# Minibinder variants against bacterial methylmalonyl-CoA epimerase

Target, methylmalonyl-CoA epimerase: MDLFKVGELYHVGIAVHDALKVAKLYSDVLGLKIEHDETVPDQGVRAIMLSNDKSNSSAIELLEPVVENSSISKFLEKRGEGMHHICYLVEDINVGIKFLEDKNIEMIDRVPREGLNSTIVAFAHPKSLNGVLIELAQKV

Starting binder: MSYLISNPAVRYFLNNMSEELSERFKEMLKDPKMEELADELADKLEDLFYDDEPTYEKEAEIAQEFFEEAQ

Modelled complex:
């Protein structure tokens, strides 16, 4: 019996205009801490990771555009600030991709691609997932 | 190379459309002179990605029309 299932919720990506401002807000009202603050030129974004002090804590990934025509800029223009994607860790991303395709989920990436923090990743199209952009990530 | 490759709507197009359409967009993405045109097509694909149910036919029609007007 071959059952694919995701692992931990790795992070929730949130598109924002000003990542540092929102990070300070979440620190003040939710007690979250900045774990990482990085500009990713290849993606045209600044990413600030927030989490609490508990082990196995999932992160919030605040995404601020640093160029006008990044995908985050386009998201903000069309949808405003808000939740952008959900990322789950998986043990074997190729098994995950095949499993989702067998279930008629449209994959954006049918072959894993390089992600952040030593991962390989694949996105699934939101149209088959009730409008939610979902990312699978495998640590390498 | 353009950071538009980080855009899921762009990657969906490149990975799911015919070789002819995909290669034409790839060539546009490689040419710095065509950055604004590539961005315009990405905008149209992103509208379809989030607002409508994209089908092969809708994406192909948008791309074909765009490539013809851009010449």
């Amino acid at each position: 019996m071959d059952l694919f299932k995701v692992g931990e919720l790795y992070h929730v990506g949130i598109a924002v205009h000003d990542a540092l401002k929102v990070a300070k807000l979440y620190s003040d009202v939710l007690g979250l801490k900045i774990e990482h603050d990085e500009t990713v030129p290849d993606q045209g974004v600044r990413a600030i990771m927030l989490s609490n002090d508990k082990s196995n804590s999932s992160a919030i990934e605040l995404l601020e555009p640093v160029v006008e025509n990044s995908s985050i800029s386009k998201f903000l223009e069309k949808r405003g600030e808000g939740m952008h994607h959900i990322c789950y860790l998986v043990e074997d991303i190729n098994v995950g991709i095949k499993f989702l395709e067998d279930k008629n989920i449209e994959m954006i990436d049918r072959v894993p691609r390089e992600g952040l923090n030593s991962t390989i990743v694949a996105f699934a199209h939101p149209k088959s997932l009730n409008g939610v952009l979902i990312e699978l990530a495998q640590k390498v | 190379m353009s950071y538009l490759i980080s855009n899921p709507a762009v990657r969906y197009f490149l990975n799911n459309m015919s070789e002819e359409l995909s290669e034409r967009f790839k060539e546009m993405l490689k040419d710095p002179k065509m950055e604004e045109l590539a961005d315009e097509l990405a905008d149209k694909l992103e509208d379809l990605f989030y607002d409508d149910e994209p089908t092969y036919e809708k994406e192909a029609e948008i791309a074909q029309e765009f490539f013809e007007e851009a010449q």

All structures and outcomes here are model predictions, and none has been tested by experiment.

## Y3R+R11T+N16Q

Y3R+R11T+N16Q is predicted to be very harmful, and the binder can no longer be placed reliably. In the starting design, Y3 lies against the target's V67, N69 and S70, R11 forms a salt bridge with target D109, and N16 hydrogen-bonds to target R110. Any of the swaps could be responsible, and the start remains the working design.

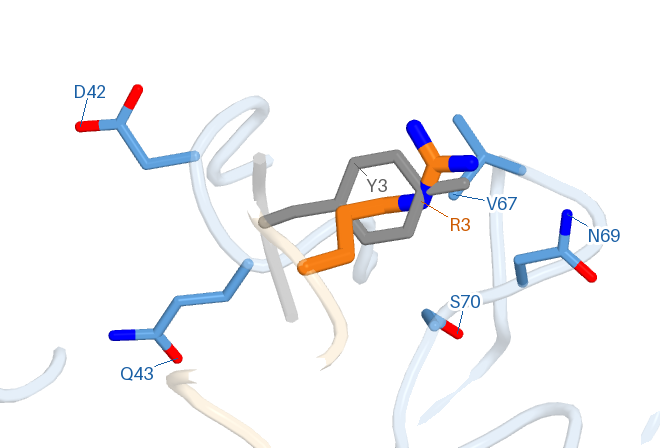
Y3R near target V67, N69 and S70, with the old side chain gray, the new one orange and target residues blue. Only one of the repeated predictions is pictured each time, with dashes for its possible hydrogen bonds; some don't hold up in repeat predictions, and the text doesn't count them.

## Y12F+D47Q+P54L

For Y12F+D47Q+P54L the prediction is severe harm, with no dependable complex. Phenylalanine lacks the hydroxyl that Y12 offers to target E106 and K127, and glutamine lacks the charge that pairs D47 with target K78. P54L also replaces a rigid loop residue touching target K127.

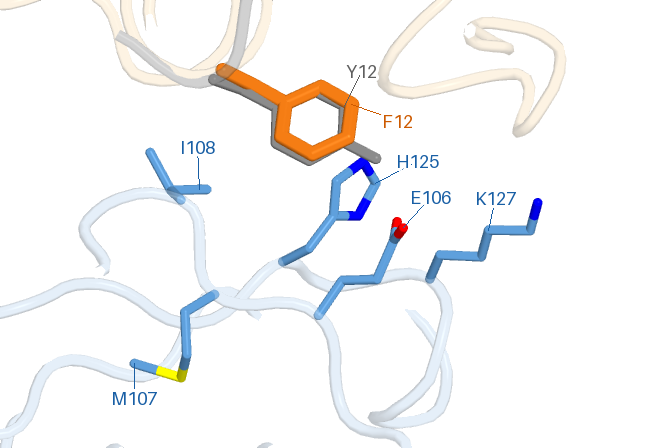
Y12F beside target E106, I108, H125 and K127.

## S2R

S2R is predicted to be harmless, though no improvement, and is not kept. Serine has no persistent target contact here, and arginine only grazes target D42. Elsewhere, binder D39 loses its salt bridge with target K74, which suggests that this pair is dispensable.

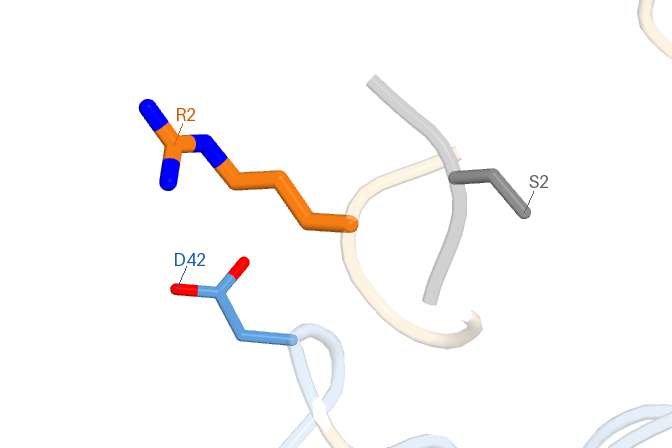
S2R near target D42.

## R11K+E46Y

The mutant R11K+E46Y is expected to be very harmful, and its placement is uncertain. Lysine keeps the charge but lacks the flat guanidinium group that R11 presents to target D109. E46Y puts a bulky ring where glutamate lay along target K74 and K78, so either swap could be the cause.

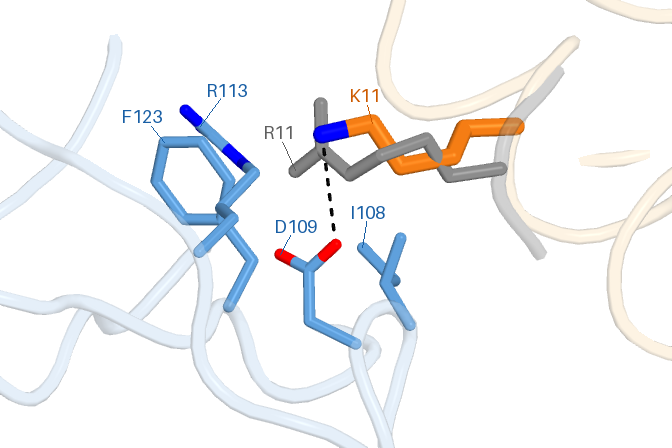
R11K with target I108, D109 and R113.

## R11H+Y12R+D39P

R11H+Y12R+D39P is predicted to do great harm, leaving no reliable binding geometry. It replaces both binder side chains at positions 11 and 12 that rest on target I108. It also puts proline into the fourth helix, where it may disrupt backbone hydrogen bonding.

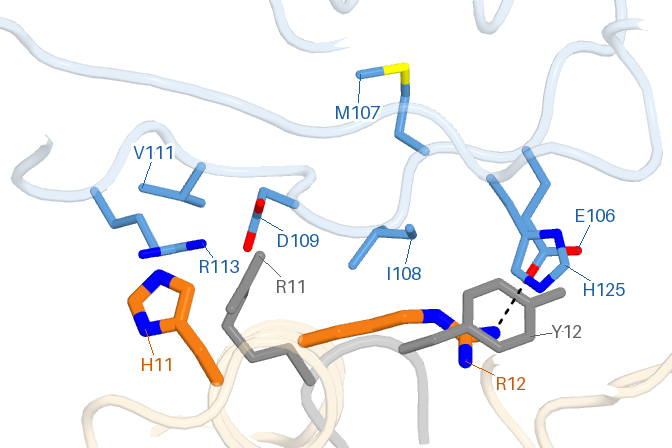
R11H and Y12R near target E106, I108, D109 and H125.

## M17Q+D39N

M17Q+D39N is predicted to be helpful and becomes the working design. Position 17 makes no lasting target contact before or after. N39 still touches target N69 but gives up the salt bridge with target K74. The contacts do not explain the gain, and neither swap is tested alone.

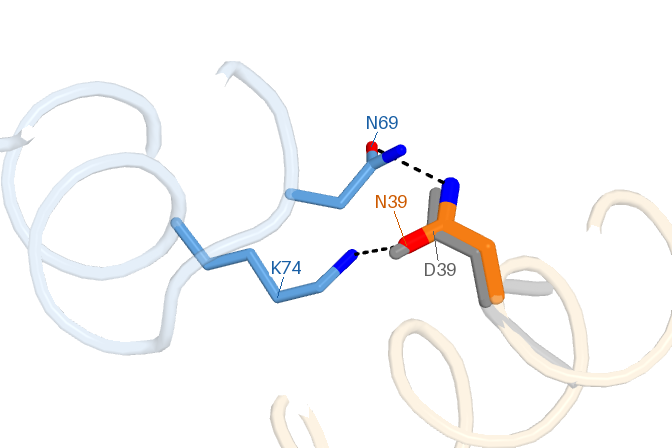
D39N beside target N69 and K74.

## P8L+Y12V+P54Q

P8L+Y12V+P54Q comes out as very harmful in the prediction. L8 reaches beyond target I108 to F123 and L133, and Q54 preserves the backbone hydrogen bond to target K127. V12 still meets target I108 and H125 but cannot hydrogen-bond to E106. That loss is a plausible cause, though removing the prolines could also alter the binder's shape.

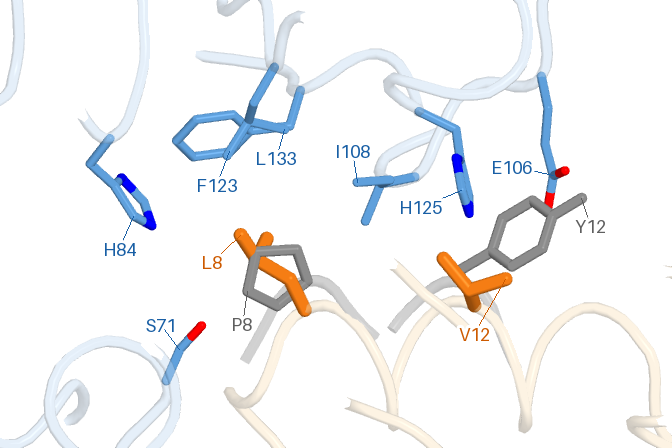
Y12V and P8L among target E106, I108, F123, H125 and L133.

## Y12V+F49Y+E53L

A very harmful effect is predicted for Y12V+F49Y+E53L, with no trustworthy placement. Valine again removes the group that bonds to target E106. F49Y adds a hydroxyl to a ring nestled against target I108, H125 and P126, where it may lack room or a partner. Binder E53 has no regular contact to lose.

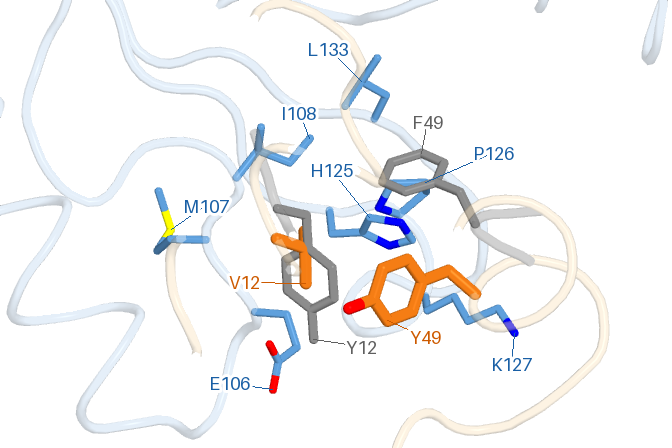
Y12V and F49Y near target E106, I108, H125 and P126.

## R11I

R11I is predicted to be harmful. Isoleucine keeps the contact with target I108 but loses those with D109 and R113, including the D109 salt bridge. Binder Y3 and S6 also lose hydrogen bonds to the target backbone. This single swap suggests that arginine is worth having despite the like charge of target R113 nearby.

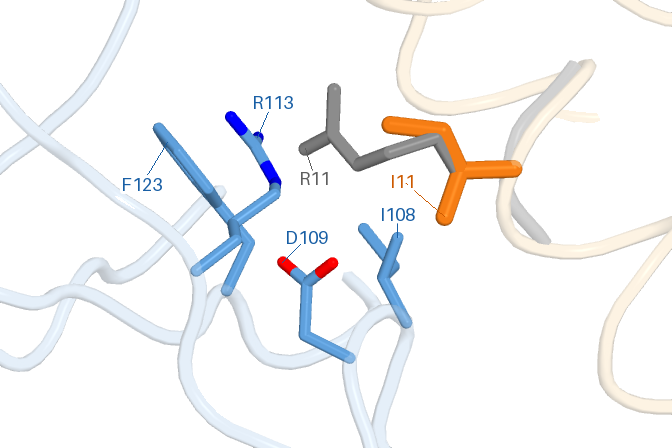
R11I with target I108, D109 and R113.

## L4V+R11H

With L4V+R11H, the predicted effect is very harmful and the complex is poorly defined. Binder L4 only brushes target N69, whereas histidine, short and mostly uncharged, is a poor substitute for arginine opposite target D109. R11H is the likelier cause, although valine could also weaken the first helix.

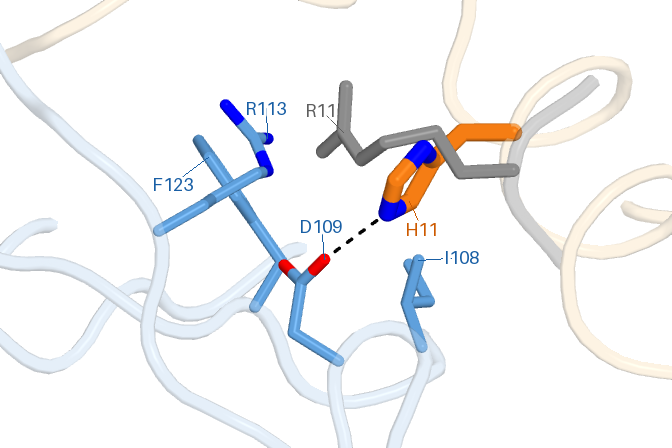
R11H near target I108, D109 and R113.

## D47N+E53L

D47N+E53L is predicted to be harmful. N47 makes only a glancing contact with target K78, where aspartate formed a salt bridge, while L53 gains a contact with target K127. The lost charge pair may matter, but both swaps also remove negative charge near a lysine-rich surface.

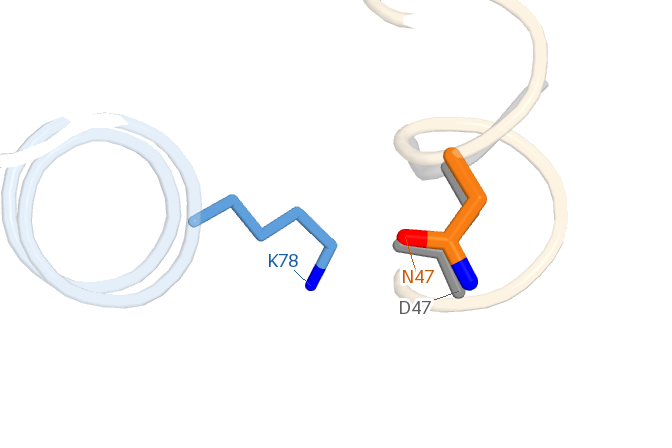
D47N beside target K78.

## I5M+E46K+D47F

The model finds I5M+E46K+D47F very harmful and cannot settle on a bound arrangement. E46K places a positive charge by target K74 and K78, and D47F removes the salt bridge to K78. Unfavorable electrostatics is a reasonable inference, since binder I5 has only a marginal contact with target R113.

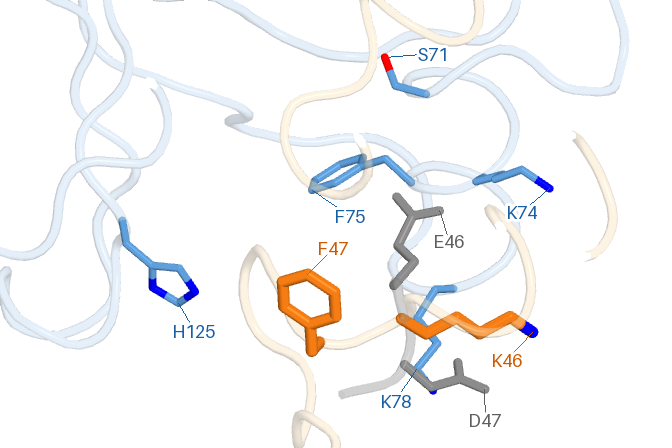
E46K and D47F near target K74, F75 and K78.

## F49L

F49L is predicted to be harmless but brings no gain, so phenylalanine stays. Leucine holds on to target H125 and P126 and loses I108, while binder Y50 picks up a contact with P126. A smaller nonpolar side chain appears sufficient here.

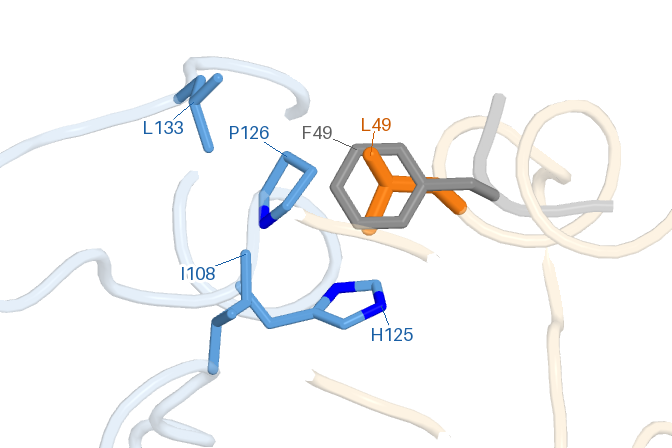
F49L against target I108, H125 and P126.

## S6T

S6T is expected to be harmful. The hydrogen bond from position 6 moves from the backbone of target Q43 to that of S71, and binder Y3 loses its backbone bond with target D42 and its contact with N69. Threonine's branched side chain may push the first helix into a less favorable position.

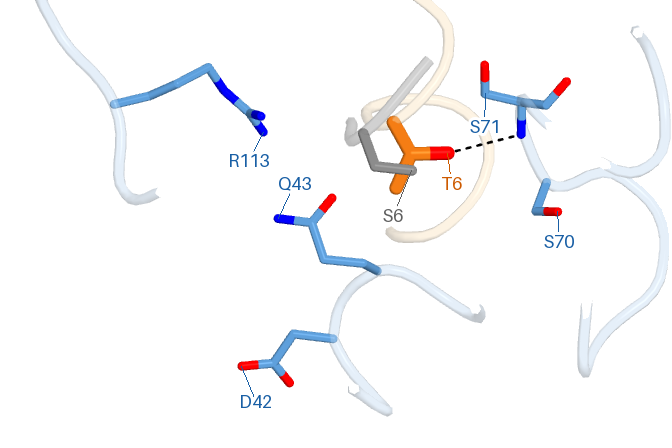
S6T among target D42, Q43 and S71.

## Y50W

Y50W is predicted to be helpful and joins the working design. Tryptophan keeps tyrosine's contacts with target F75 and R79 and extends to P126 and L133. The larger ring probably fills this mostly nonpolar patch more completely, and here the gain belongs to a single swap.

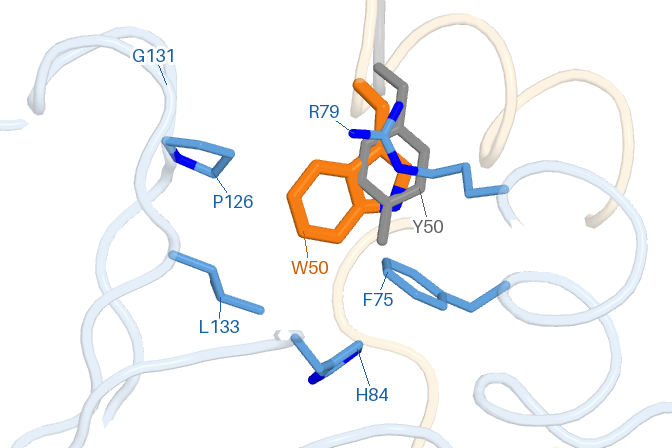
Y50W with target F75, R79, P126 and L133.

## R11S+D43G

The prediction for R11S+D43G is harmful. S11 only skims target I108, D109 and R113, and G43 gives up the salt bridges that aspartate makes with target K74 and K78. Both swaps remove charge pairing, and glycine may also loosen the fourth helix.

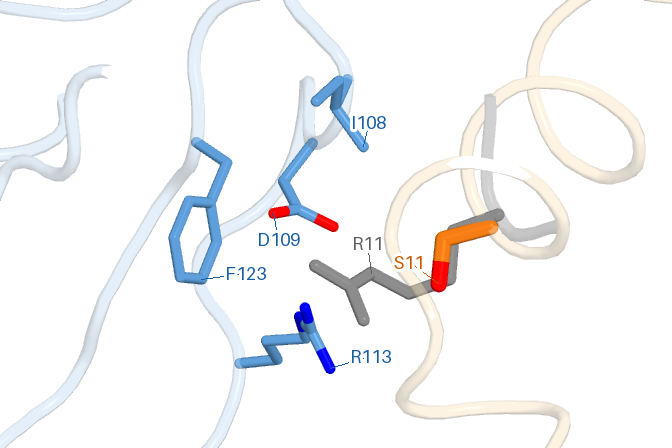
R11S near target I108, D109 and R113.

## R11T+N16K

R11T+N16K is predicted to be strongly harmful. T11 retains only the contact with target I108. K16 loses the hydrogen bond to target R110 and sits near the positive charge of target K127, while binder P54 loses its hold on that lysine. Repulsion may compound the loss of the D109 salt bridge.

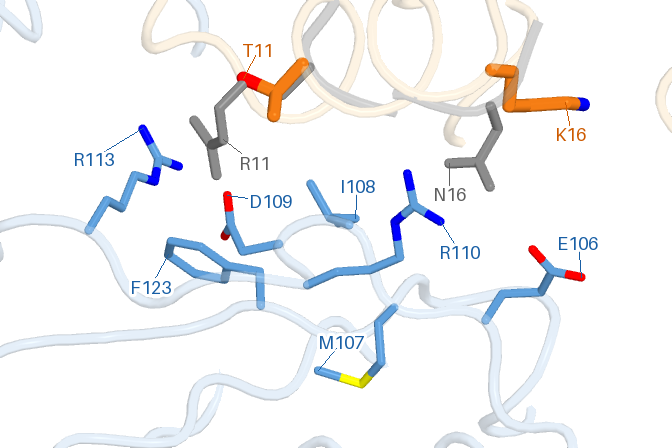
R11T and N16K near target I108, D109 and R110.

## S6A+N7D+E46N

S6A+N7D+E46N is predicted to be helpful, and all three swaps are kept. A6 still touches target Q43 without serine's hydrogen bond, D7 stays against target S71, and N46 stays against target K74. Binder P54 gains a contact with target H125, while D47 loses touch with target K78. These modest shifts do not clearly explain the gain. They do suggest that position 6 needs a small side chain more than a hydrogen bond.

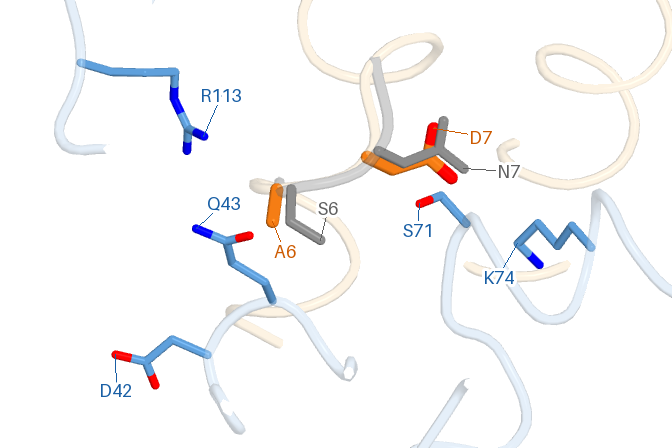
S6A and N7D near target Q43, S71 and K74.

## The resulting design

The best design carries S6A+N7D+M17Q+D39N+E46N+Y50W. It is predicted to be far better than the start, and its interface is modelled with confidence.

Final binder: MSYLIADPAVRYFLNNQSEELSERFKEMLKDPKMEELANELADKLNDLFWDDEPTYEKEAEIAQEFFEEAQ

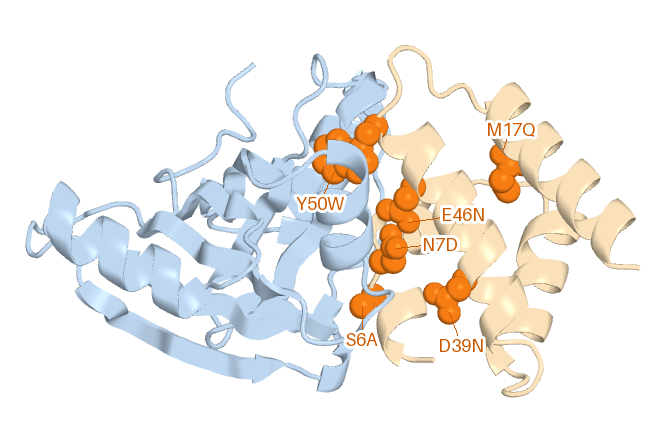
The whole final complex, with the target pale blue, the binder pale orange and side chains that differ from the start as orange spheres.

## What this target wants

The predictions favor a second binder helix that grips the target's loop from E106 to R110. Binder R11 pairs with D109, Y12 bonds to E106, and both rest on I108, while N15 and N16 add hydrogen bonds. Every mutant that replaces R11 or Y12 fares worse, although only R11 is changed alone.

On the fourth helix, the predictions favor a large aromatic at position 50, where tryptophan meets target F75, R79, H84 and L133. Position 49 accepts phenylalanine or leucine against target H125 and P126, and binder P54 supplies a backbone bond to target K127. Near target K74 and K78, aspartates at binder positions 43 and 47 appear worth keeping, while neutral asparagine is compatible at 39 and 46.

On the first helix, the favored arrangement has Y3 against target V67 and N69, with alanine or serine at position 6 beside target Q43. The predictions argue against threonine at 6 and, less directly because these swaps come in combinations, against lysine at 16 or 46 and proline or glycine within the fourth helix.